# Design review: a nanobody against Shewanella FliT

The target was FliT, the flagellar biosynthesis chaperone for FliD, from Shewanella.

Target sequence: MDTNLETTNAKIEDLLNQIEQTAAENDDSDKLVLLLLDSIRERQISIDSMINDAVDDTFAPSLSKQLKLTESFSRRASQIMSHRQNLLNLKRTHQRQVKVYQNIDANR

Starting nanobody, numbered sequentially along the chain: QVQLQESGGGLVQPGGSLRLSCAASGFTSSILLMRWYRQAPGEEREFVAFIILSIGHTNYADSVKGRFTISRDNGKNTLYLQMNSLKPEDTAVYFCVAVTESGNRSWGQGTQVTVSS

Modelled complex:
């Protein structure tokens, strides 16, 4: 059992829960997302090490569990990032519409 | 309850190539990873390569890196081992192994590869 990996998994779960319950426009949400990305990177280093050392079948149940957890974390993180990108796209569209309206007024 | 059948072995000259196949049947959805092992007469079985099916990650023994390639078909029931630049030291019975998510192993019957001039 990898105690460091279990600690990292728990941290990621907690961060995902907090981000999913926090409005994306909130400044605290940005900080939580940065922490999440760092924790995911740290976890991946541990998973890569486990995969590279997986020459012994006794680790198969643990590896299977971790790969399923990776899929779950990846899906939730993707949903978070997609939502934040949509908000950014909406801001860009609004800014272009405002600029068009201002140009119409200026030609008068 | 996974069944494995290897094929593609044979006699080849040094520097030649062979492609081994391992057909999997039965309860194949439980398979976490598949491996190739080889065994020369009087020696212990030696790891050759593995692939983790869900993510496509591959790993190779140092003795075969750059010469052997493990892969599988899009149907996901056949595992391959492409062996290039074969050496007399590669002479062995090659075994396909499936390892389930619970750690259970299923072995094929093996296929003989002989590299000789």
């Amino acid at each position: 059992m990898d105690t460091n990996l279990e600690t990292t998994n728990a941290k990621i779960e907690d961060l995902l829960n907090q981000i999913e319950q926090t409005a994306a426009e909130n400044d605290d949400s940005d900080k939580l997302v940065l922490l999440l990305l760092d924790s995911i990177r740290e976890r991946q280093i541990s998973i890569d090490s486990m995969i590279n050392d997986a020459v012994d079948d006794t680790f198969a149940p643990s590896l299977s569990k971790q790969l399923k957890l990776t899929e779950s974390f990846s899906r939730r993180a993707s949903q978070i990032m997609s939502h934040r990108q949509n908000l950014l796209n909406l801001k860009r569209t609004h800014q272009r519409q405002v600029k068009v309206y201002q140009n119409i007024d200026a030609n008068r | 309850q996974v069944q494995l059948q290897e094929s593609g072995g044979g006699l080849v000259q040094p520097g030649g190539s062979l492609r081994l196949s391992c057909a999997a049947s039965g309860f194949t959805s439980s398979i976490l990873l598949m491996r190739w092992y080889r065994q020369a007469p009087g020696e212990e079985r030696e790891f050759v390569a593995f692939i983790i099916l869900s993510i496509g990650h591959t790993n190779y023994a140092d003795s075969v890196k750059g010469r052997f390639t493990i892969s599988r078909d899009n149907g996901k029931n056949t595992l391959y081992l492409q062996m290039n630049s074969l050496k007399p030291e590669d002479t062995a019975v090659y075994f396909c192994v499936a390892v389930t998510e619970s750690g259970n192993r299923s072995w094929g019957q093996g296929t003989q590869v002989t590299v000789s001039s």

All structures and effects described here came from computation, and none was measured experimentally.

## 1. I55L

In the starting design, the initial parent, the binder's CDR2 residue Ile55 lightly touched target Ile51 and Leu67. The I55L replacement seemed to hurt predicted binding, and the parent was kept. The mutant could not be placed confidently on the target. Both side chains are hydrophobic and equal in size, so branching may have mattered, though such faint contacts explain little.

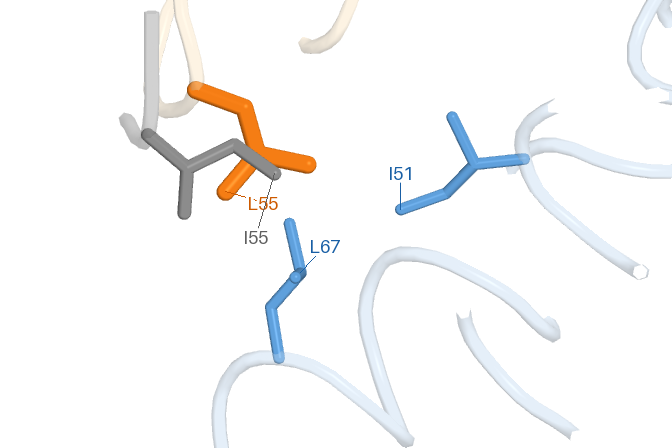
I55L near target Ile51 and Leu67, with the old side chain gray, the new one orange and target residues blue. Here and below, any dashes link polar atoms that lie close in one sampled model; the text goes by what most predictions agree on, which may be fewer bonds.

## 2. L32Y

The binder's Leu32, in CDR1, rested against target Ala60, Leu63 and Ser64. With L32Y, engagement of the target was predicted to be impaired, and the replacement was dropped. No reliable binding mode emerged. A rigid aromatic ring was probably too large for this stretch of helix.

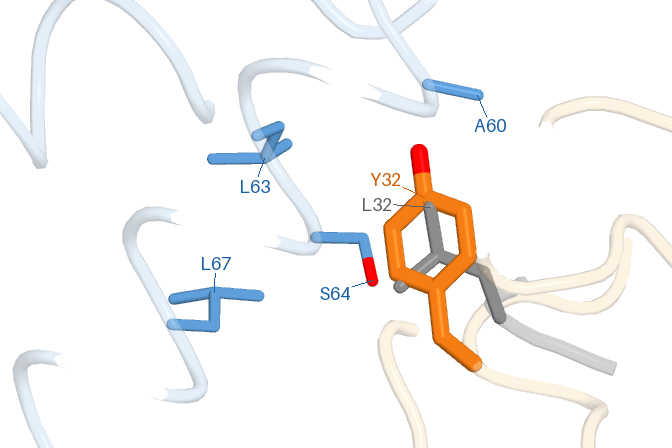
L32Y beside target Ala60, Leu63, Ser64 and Leu67.

## 3. R105Y

Arg105, in the binder's CDR3, lay against the target's loop residue Asp57 and formed a salt bridge with it. The binder with R105Y was a weaker predicted hit than the parent and was set aside. Its placement was uncertain. Tyrosine's bulky ring may have been unable to present a polar group to the carboxylate.

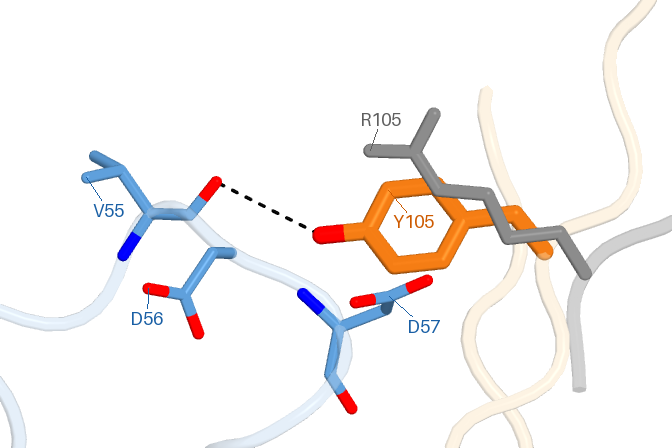
R105Y near target Val55, Asp56 and Asp57.

## 4. I52N

The binder's Ile52, in CDR2, grazed target Ile51, Leu63 and Leu67. Introducing I52N decreased the predicted affinity, so isoleucine stayed. The model found no dependable pose. An amide facing these hydrophobic side chains would likely give up water without gaining a hydrogen-bond partner.

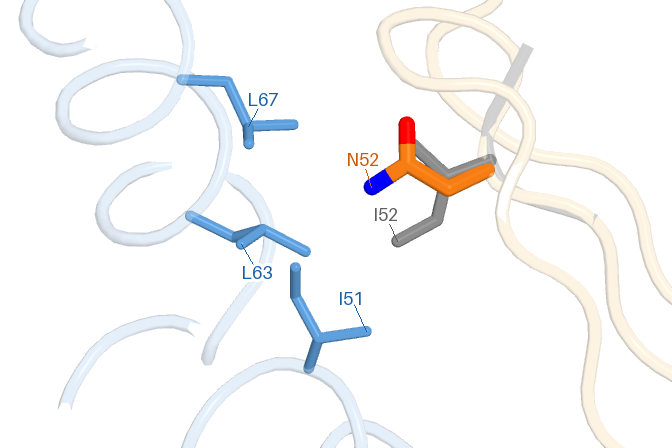
I52N, overlaid on the parent's pose, with target Ile51, Leu63 and Leu67.

## 5. L32A

L32A shortened the binder leucine that packed against target Ala60, Leu63 and Ser64. For this mutant, the interface was predicted to bind worse, and the parent was retained. The docking became uncertain. Alanine probably left the space underfilled, which, taken with the tyrosine result, suggested a narrow size preference.

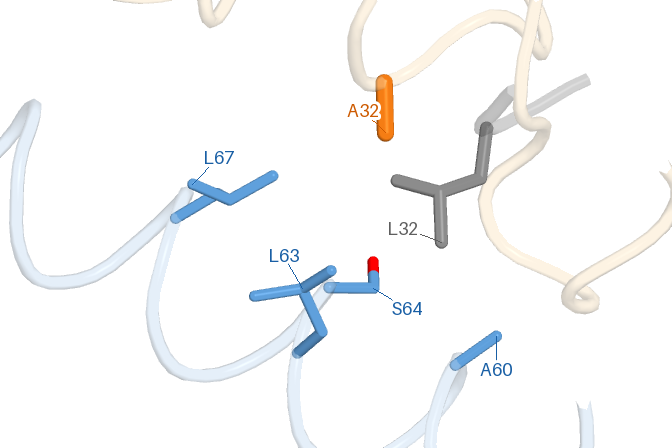
L32A beside target Ala60, Leu63, Ser64 and Leu67.

## 6. T100I

Thr100, in the binder's CDR3, made only glancing contact with target Ala60. Carrying T100I, the binder was predicted to bind much like the parent, which remained in place. Isoleucine touched Ala60 just as faintly, so the added hydrophobic surface apparently had little to pack against.

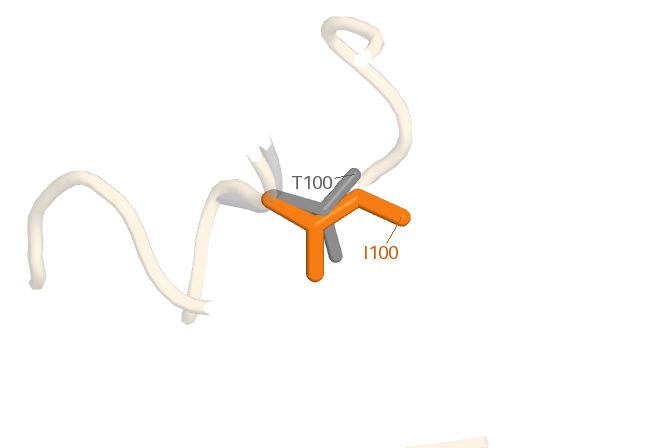
T100I, with no target residue close enough to be drawn.

## 7. I52A

I52A trimmed the binder side chain that brushed target Ile51, Leu63 and Leu67. The change seemed to hurt in the prediction and was not kept. The mutant lacked a well-defined pose. Since asparagine had also fared poorly, this position probably needed both hydrophobic character and enough length to reach the target.

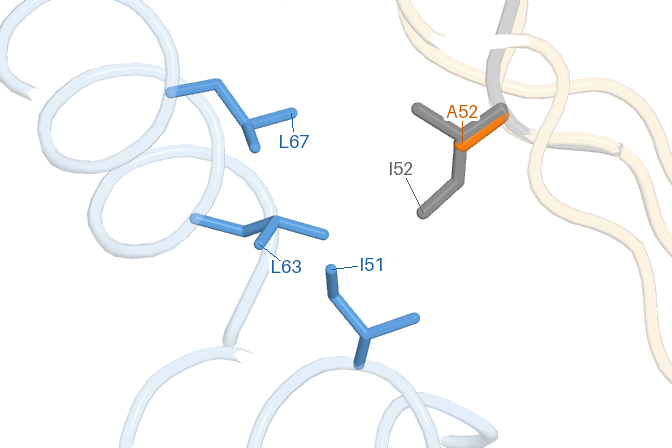
I52A, overlaid on the parent's pose, with target Ile51, Leu63 and Leu67.

## 8. S54R/I55K/H57N/G103K

In the binder's CDR2, Ser54 skimmed target Leu67, Ile55 skimmed target Ile51 and Leu67, and His57 packed against target Ile51. In CDR3, Gly103 lightly touched target Asp57, Ala60 and Pro61. With S54R/I55K/H57N/G103K, engagement was expected to be impaired, and the set was discarded.

No trustworthy complex was obtained. Lysine might have been unwelcome beside hydrophobic residues, or crowded where glycine had been, but no single replacement could be blamed.

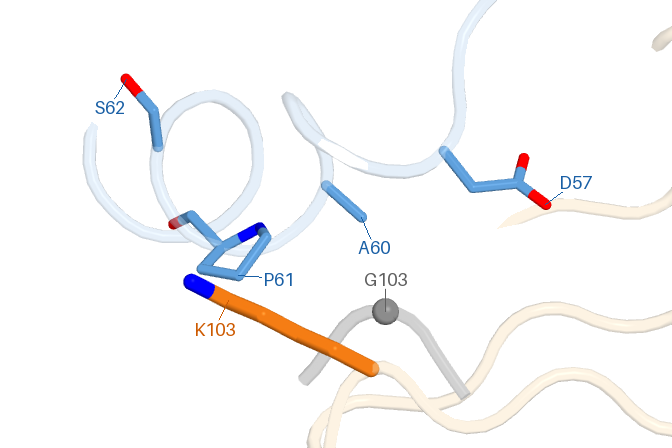
G103K, overlaid on the parent's pose, with target Asp57, Ala60, Pro61 and Ser62.

## 9. L32I

L32I exchanged the binder leucine lying on target Ala60, Leu63 and Ser64 for its isomer. This mutant was a weaker predicted hit than the parent and went no further. Its position on the target was unresolved. With larger, smaller and differently branched side chains all disfavored, the site appeared to select for leucine's shape.

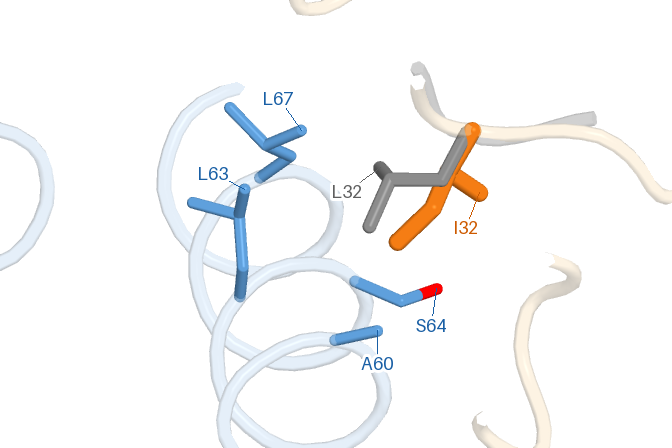
L32I beside target Ala60, Leu63, Ser64 and Leu67.

## 10. R105K

R105K altered the binder arginine that paired with target Asp57. Introducing it left the predicted affinity essentially unchanged, and the parent was kept. Lysine preserved both the packing and the salt bridge, so arginine's guanidinium group seemed dispensable.

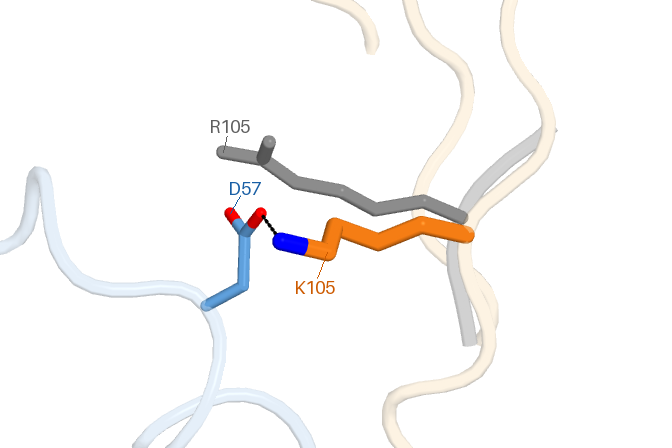
R105K beside target Asp57.

## 11. L33F/S54F/V99F/T100D

The binder's Leu33, in CDR1, had no steady target contact, while its Val99, in CDR3, packed against target Asp57. Binder Ser54 and Thr100 grazed target Leu67 and Ala60, respectively. For the L33F/S54F/V99F/T100D mutant, the interface was predicted to bind worse, and none of the replacements was adopted.

The complex could not be modelled with confidence. The added rings may have caused crowding, or the new acid may have been repelled by target Asp57, but these effects were not separable.

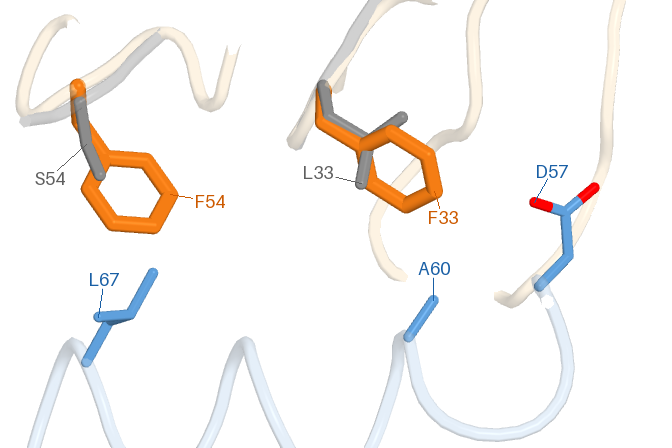
L33F and S54F, overlaid on the parent's pose, with target Asp57, Ala60 and Leu67.

## 12. F50Y

Phe50, in the binder's CDR2, made marginal contact with target Ile51 and Ala54. Carrying F50Y, the binder was predicted to be stronger, and it became the parent.

The pose shifted, with Tyr50 hydrogen-bonding to target Asp48 and packing against target Ile51. Elsewhere, binder Leu33 came to rest on target Phe59, binder Arg35 bonded to the backbone of target Ile51, and binder His57 gained a hydrogen bond to target Gln44. The hydroxyl probably anchored the ring where acidic and hydrophobic surfaces meet, favoring an arrangement that also benefited its neighbors.

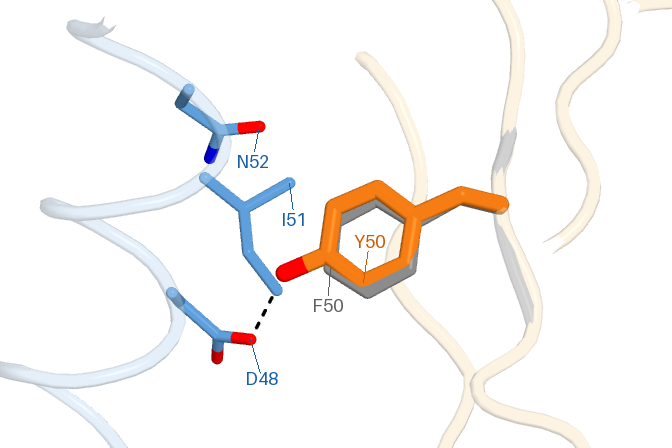
F50Y with target Asp48, Ile51 and Asn52, the earlier binder overlaid on the mutant's pose.

## 13. Y50S/S54Q/V99G/S102D

Binder Tyr50 engaged target Asp48 and Ile51, and binder Ser54 now brushed target Leu67 and Glu71. In CDR3, Val99 lay against target Asp57, while Ser102 had no consistent contact. The Y50S/S54Q/V99G/S102D change seemed to hurt predicted binding severely and was rejected.

No convincing pose remained. Losing the tyrosine's reach and the valine's packing were plausible causes, although neither was isolated here.

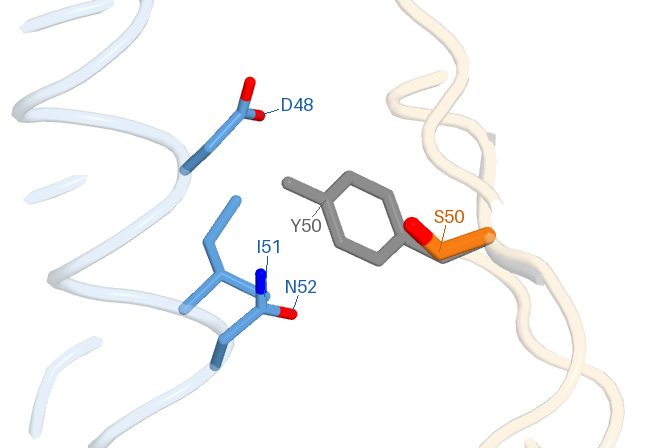
Y50S, overlaid on the parent's pose, with target Asp48, Ile51 and Asn52.

## 14. S54D

The binder's Ser54 sat at the edge of contact with target Leu67 and Glu71. With S54D, engagement was predicted to be impaired, so serine stayed. The mutant's orientation was uncertain. A carboxylate here would likely be repelled by Glu71 and offer little to Leu67.

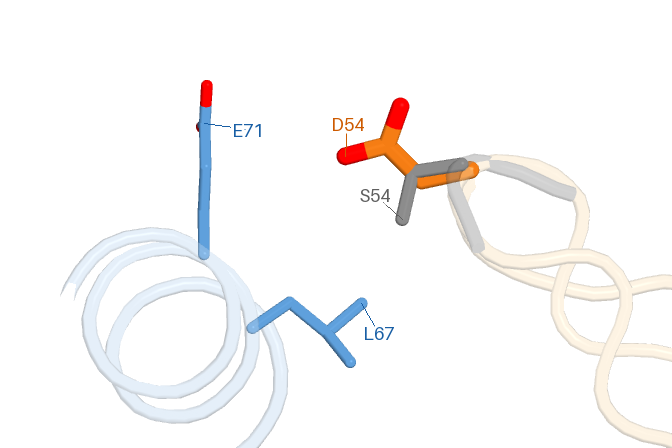
S54D near target Leu67 and Glu71.

## 15. I52K/E101K/S102T/R105G

In this parent, Ile52 packed against target Ile51 and Leu67. In the binder's CDR3, Glu101 lightly touched target Ala60, Pro61 and Ser64, Ser102 had no stable contact, and Arg105 paired with target Asp57. The binder with I52K/E101K/S102T/R105G was a far weaker predicted hit and was discarded.

It had no reliable pose. A charge in the hydrophobic patch and the loss of a partner for target Asp57 could both have contributed, but the mutant did not distinguish among its replacements.

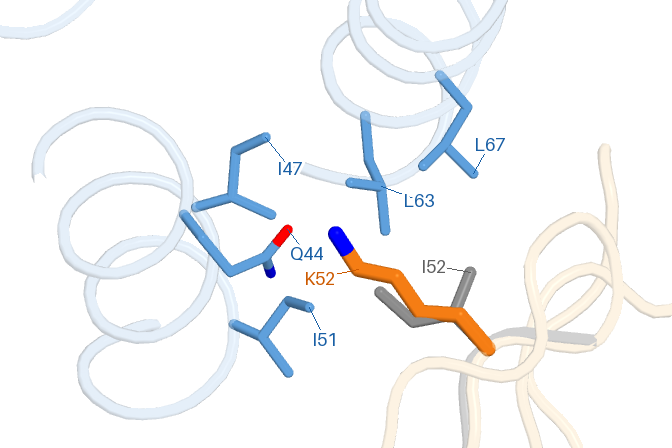
I52K, overlaid on the parent's pose, with target Gln44, Ile47, Ile51, Leu63 and Leu67.

## 16. I52L

I52L moved the branch point of the binder side chain packed against target Ile51 and Leu67. Introducing it greatly increased the predicted affinity, and this mutant became the parent.

Leu52 packed against the same residues, so the contacts alone did not explain the gain. Branching farther from the backbone may have given a closer fit. That would agree with the poor results for short, polar and charged side chains here, although lysine was tried only in combination.

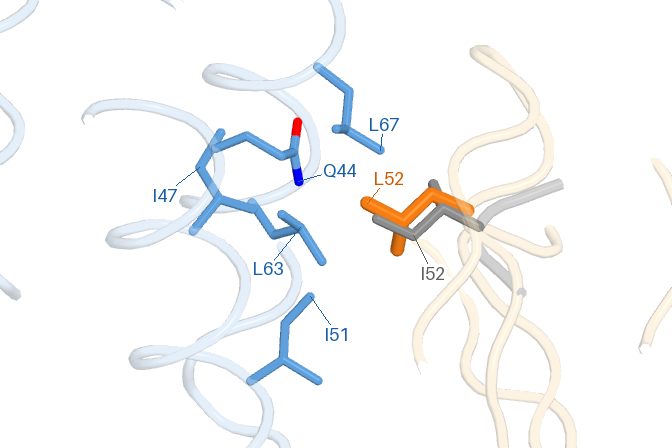
I52L with target Gln44, Ile47, Ile51, Leu63 and Leu67.

## 17. R105N

R105N removed the charge from the binder residue that packed and formed a salt bridge with target Asp57. For this mutant, the interface was predicted to bind about as well as before, and the parent was retained.

Asn105 still packed against Asp57 and now hydrogen-bonded to it, while binder Leu33 gained contact with target Ile51. Considering lysine and tyrosine too, a well-placed, nonaromatic donor appeared sufficient, with or without charge.

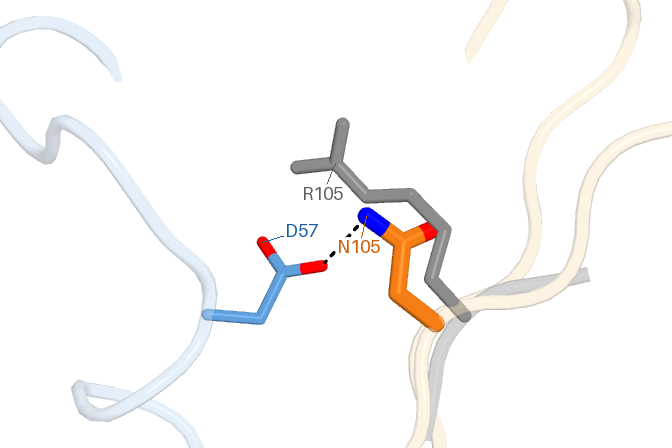
R105N beside target Asp57.

## 18. S102W

The binder's Ser102, in CDR3, now just reached target Ala60. Carrying S102W, the binder was predicted to be about as strong as the parent, and serine was kept. Tryptophan made the same faint contact, suggesting that its ring lay mostly outside the interface.

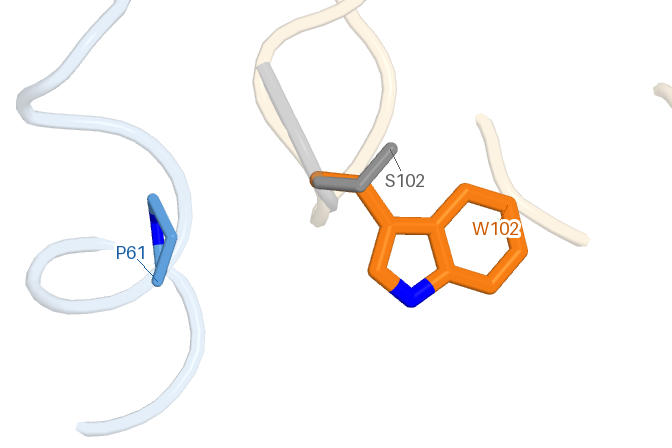
S102W near target Pro61.

## 19. I31L/S54R/G56N/R105N

Binder Ile31 in CDR1 and Gly56 in CDR2 had no steady target contacts. Binder Ser54 grazed target Leu67 and Glu71, and binder Arg105 paired with target Asp57. The I31L/S54R/G56N/R105N change seemed to help predicted binding, and the whole set was carried forward.

Arg54 packed along target Leu67, Lys68 and Glu71 and formed a salt bridge with Glu71, despite approaching the like charge of Lys68. Asn105 hydrogen-bonded to target Asp57. Binder Leu31 and Asn56 made no steady contacts, and binder Leu32 lost its packing against target Leu67.

Arg54 was a plausible contributor, since aspartate there had hurt and R105N alone had been neutral. However, S54R was never tested alone and had also appeared in the poorer mutant of trial 8, so the gain belonged to the set.

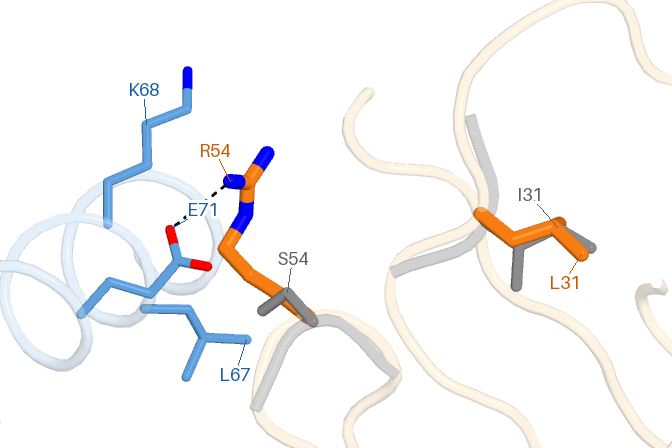
S54R and I31L, with target Leu67, Lys68 and Glu71.

## The final design and what the target favors

The best design carried I31L/F50Y/I52L/S54R/G56N/R105N. It was predicted to bind far better than the starting nanobody, with a confidently modelled interface.

Final sequence: QVQLQESGGGLVQPGGSLRLSCAASGFTSSLLLMRWYRQAPGEEREFVAYILLRINHTNYADSVKGRFTISRDNGKNTLYLQMNSLKPEDTAVYFCVAVTESGNNSWGQGTQVTVSS

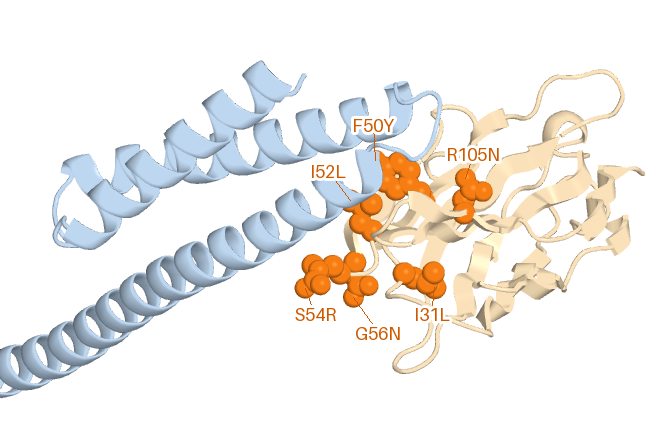
The final complex, with the target pale blue, the binder pale orange and side chains that differ from the start as orange spheres.

The predictions favored closely fitted hydrophobic side chains on the target's helices. Binder Leu52 covered target Ile51 and Leu67, and binder Leu32 covered target Ala60, Leu63 and Ser64. Leucine outperformed even isoleucine at both positions. Binder Ile55, on target Leu67 and Thr70, was preferred over leucine when tested in the starting design. Binder Leu33 added packing on target Phe59.

Around this core, the predictions favored partners for the target's acids. Target Asp48 accepted hydrogen bonds from binder Tyr50, whose ring also covered target Ile51, and from binder His57, which also bonded to target Gln44. Target Glu71 paired with binder Arg54. Target Asp57 was held by a salt bridge from binder Arg35, packing from binder Val99 and a donor at binder position 105, where arginine, lysine and asparagine were comparable.

The replacements to avoid, by these predictions, were changes of size or branching at binder position 32, small or polar residues at 52, an acid at 54 and tyrosine at 105. Extra hydrophobic bulk at 100 or 102 brought no predicted benefit.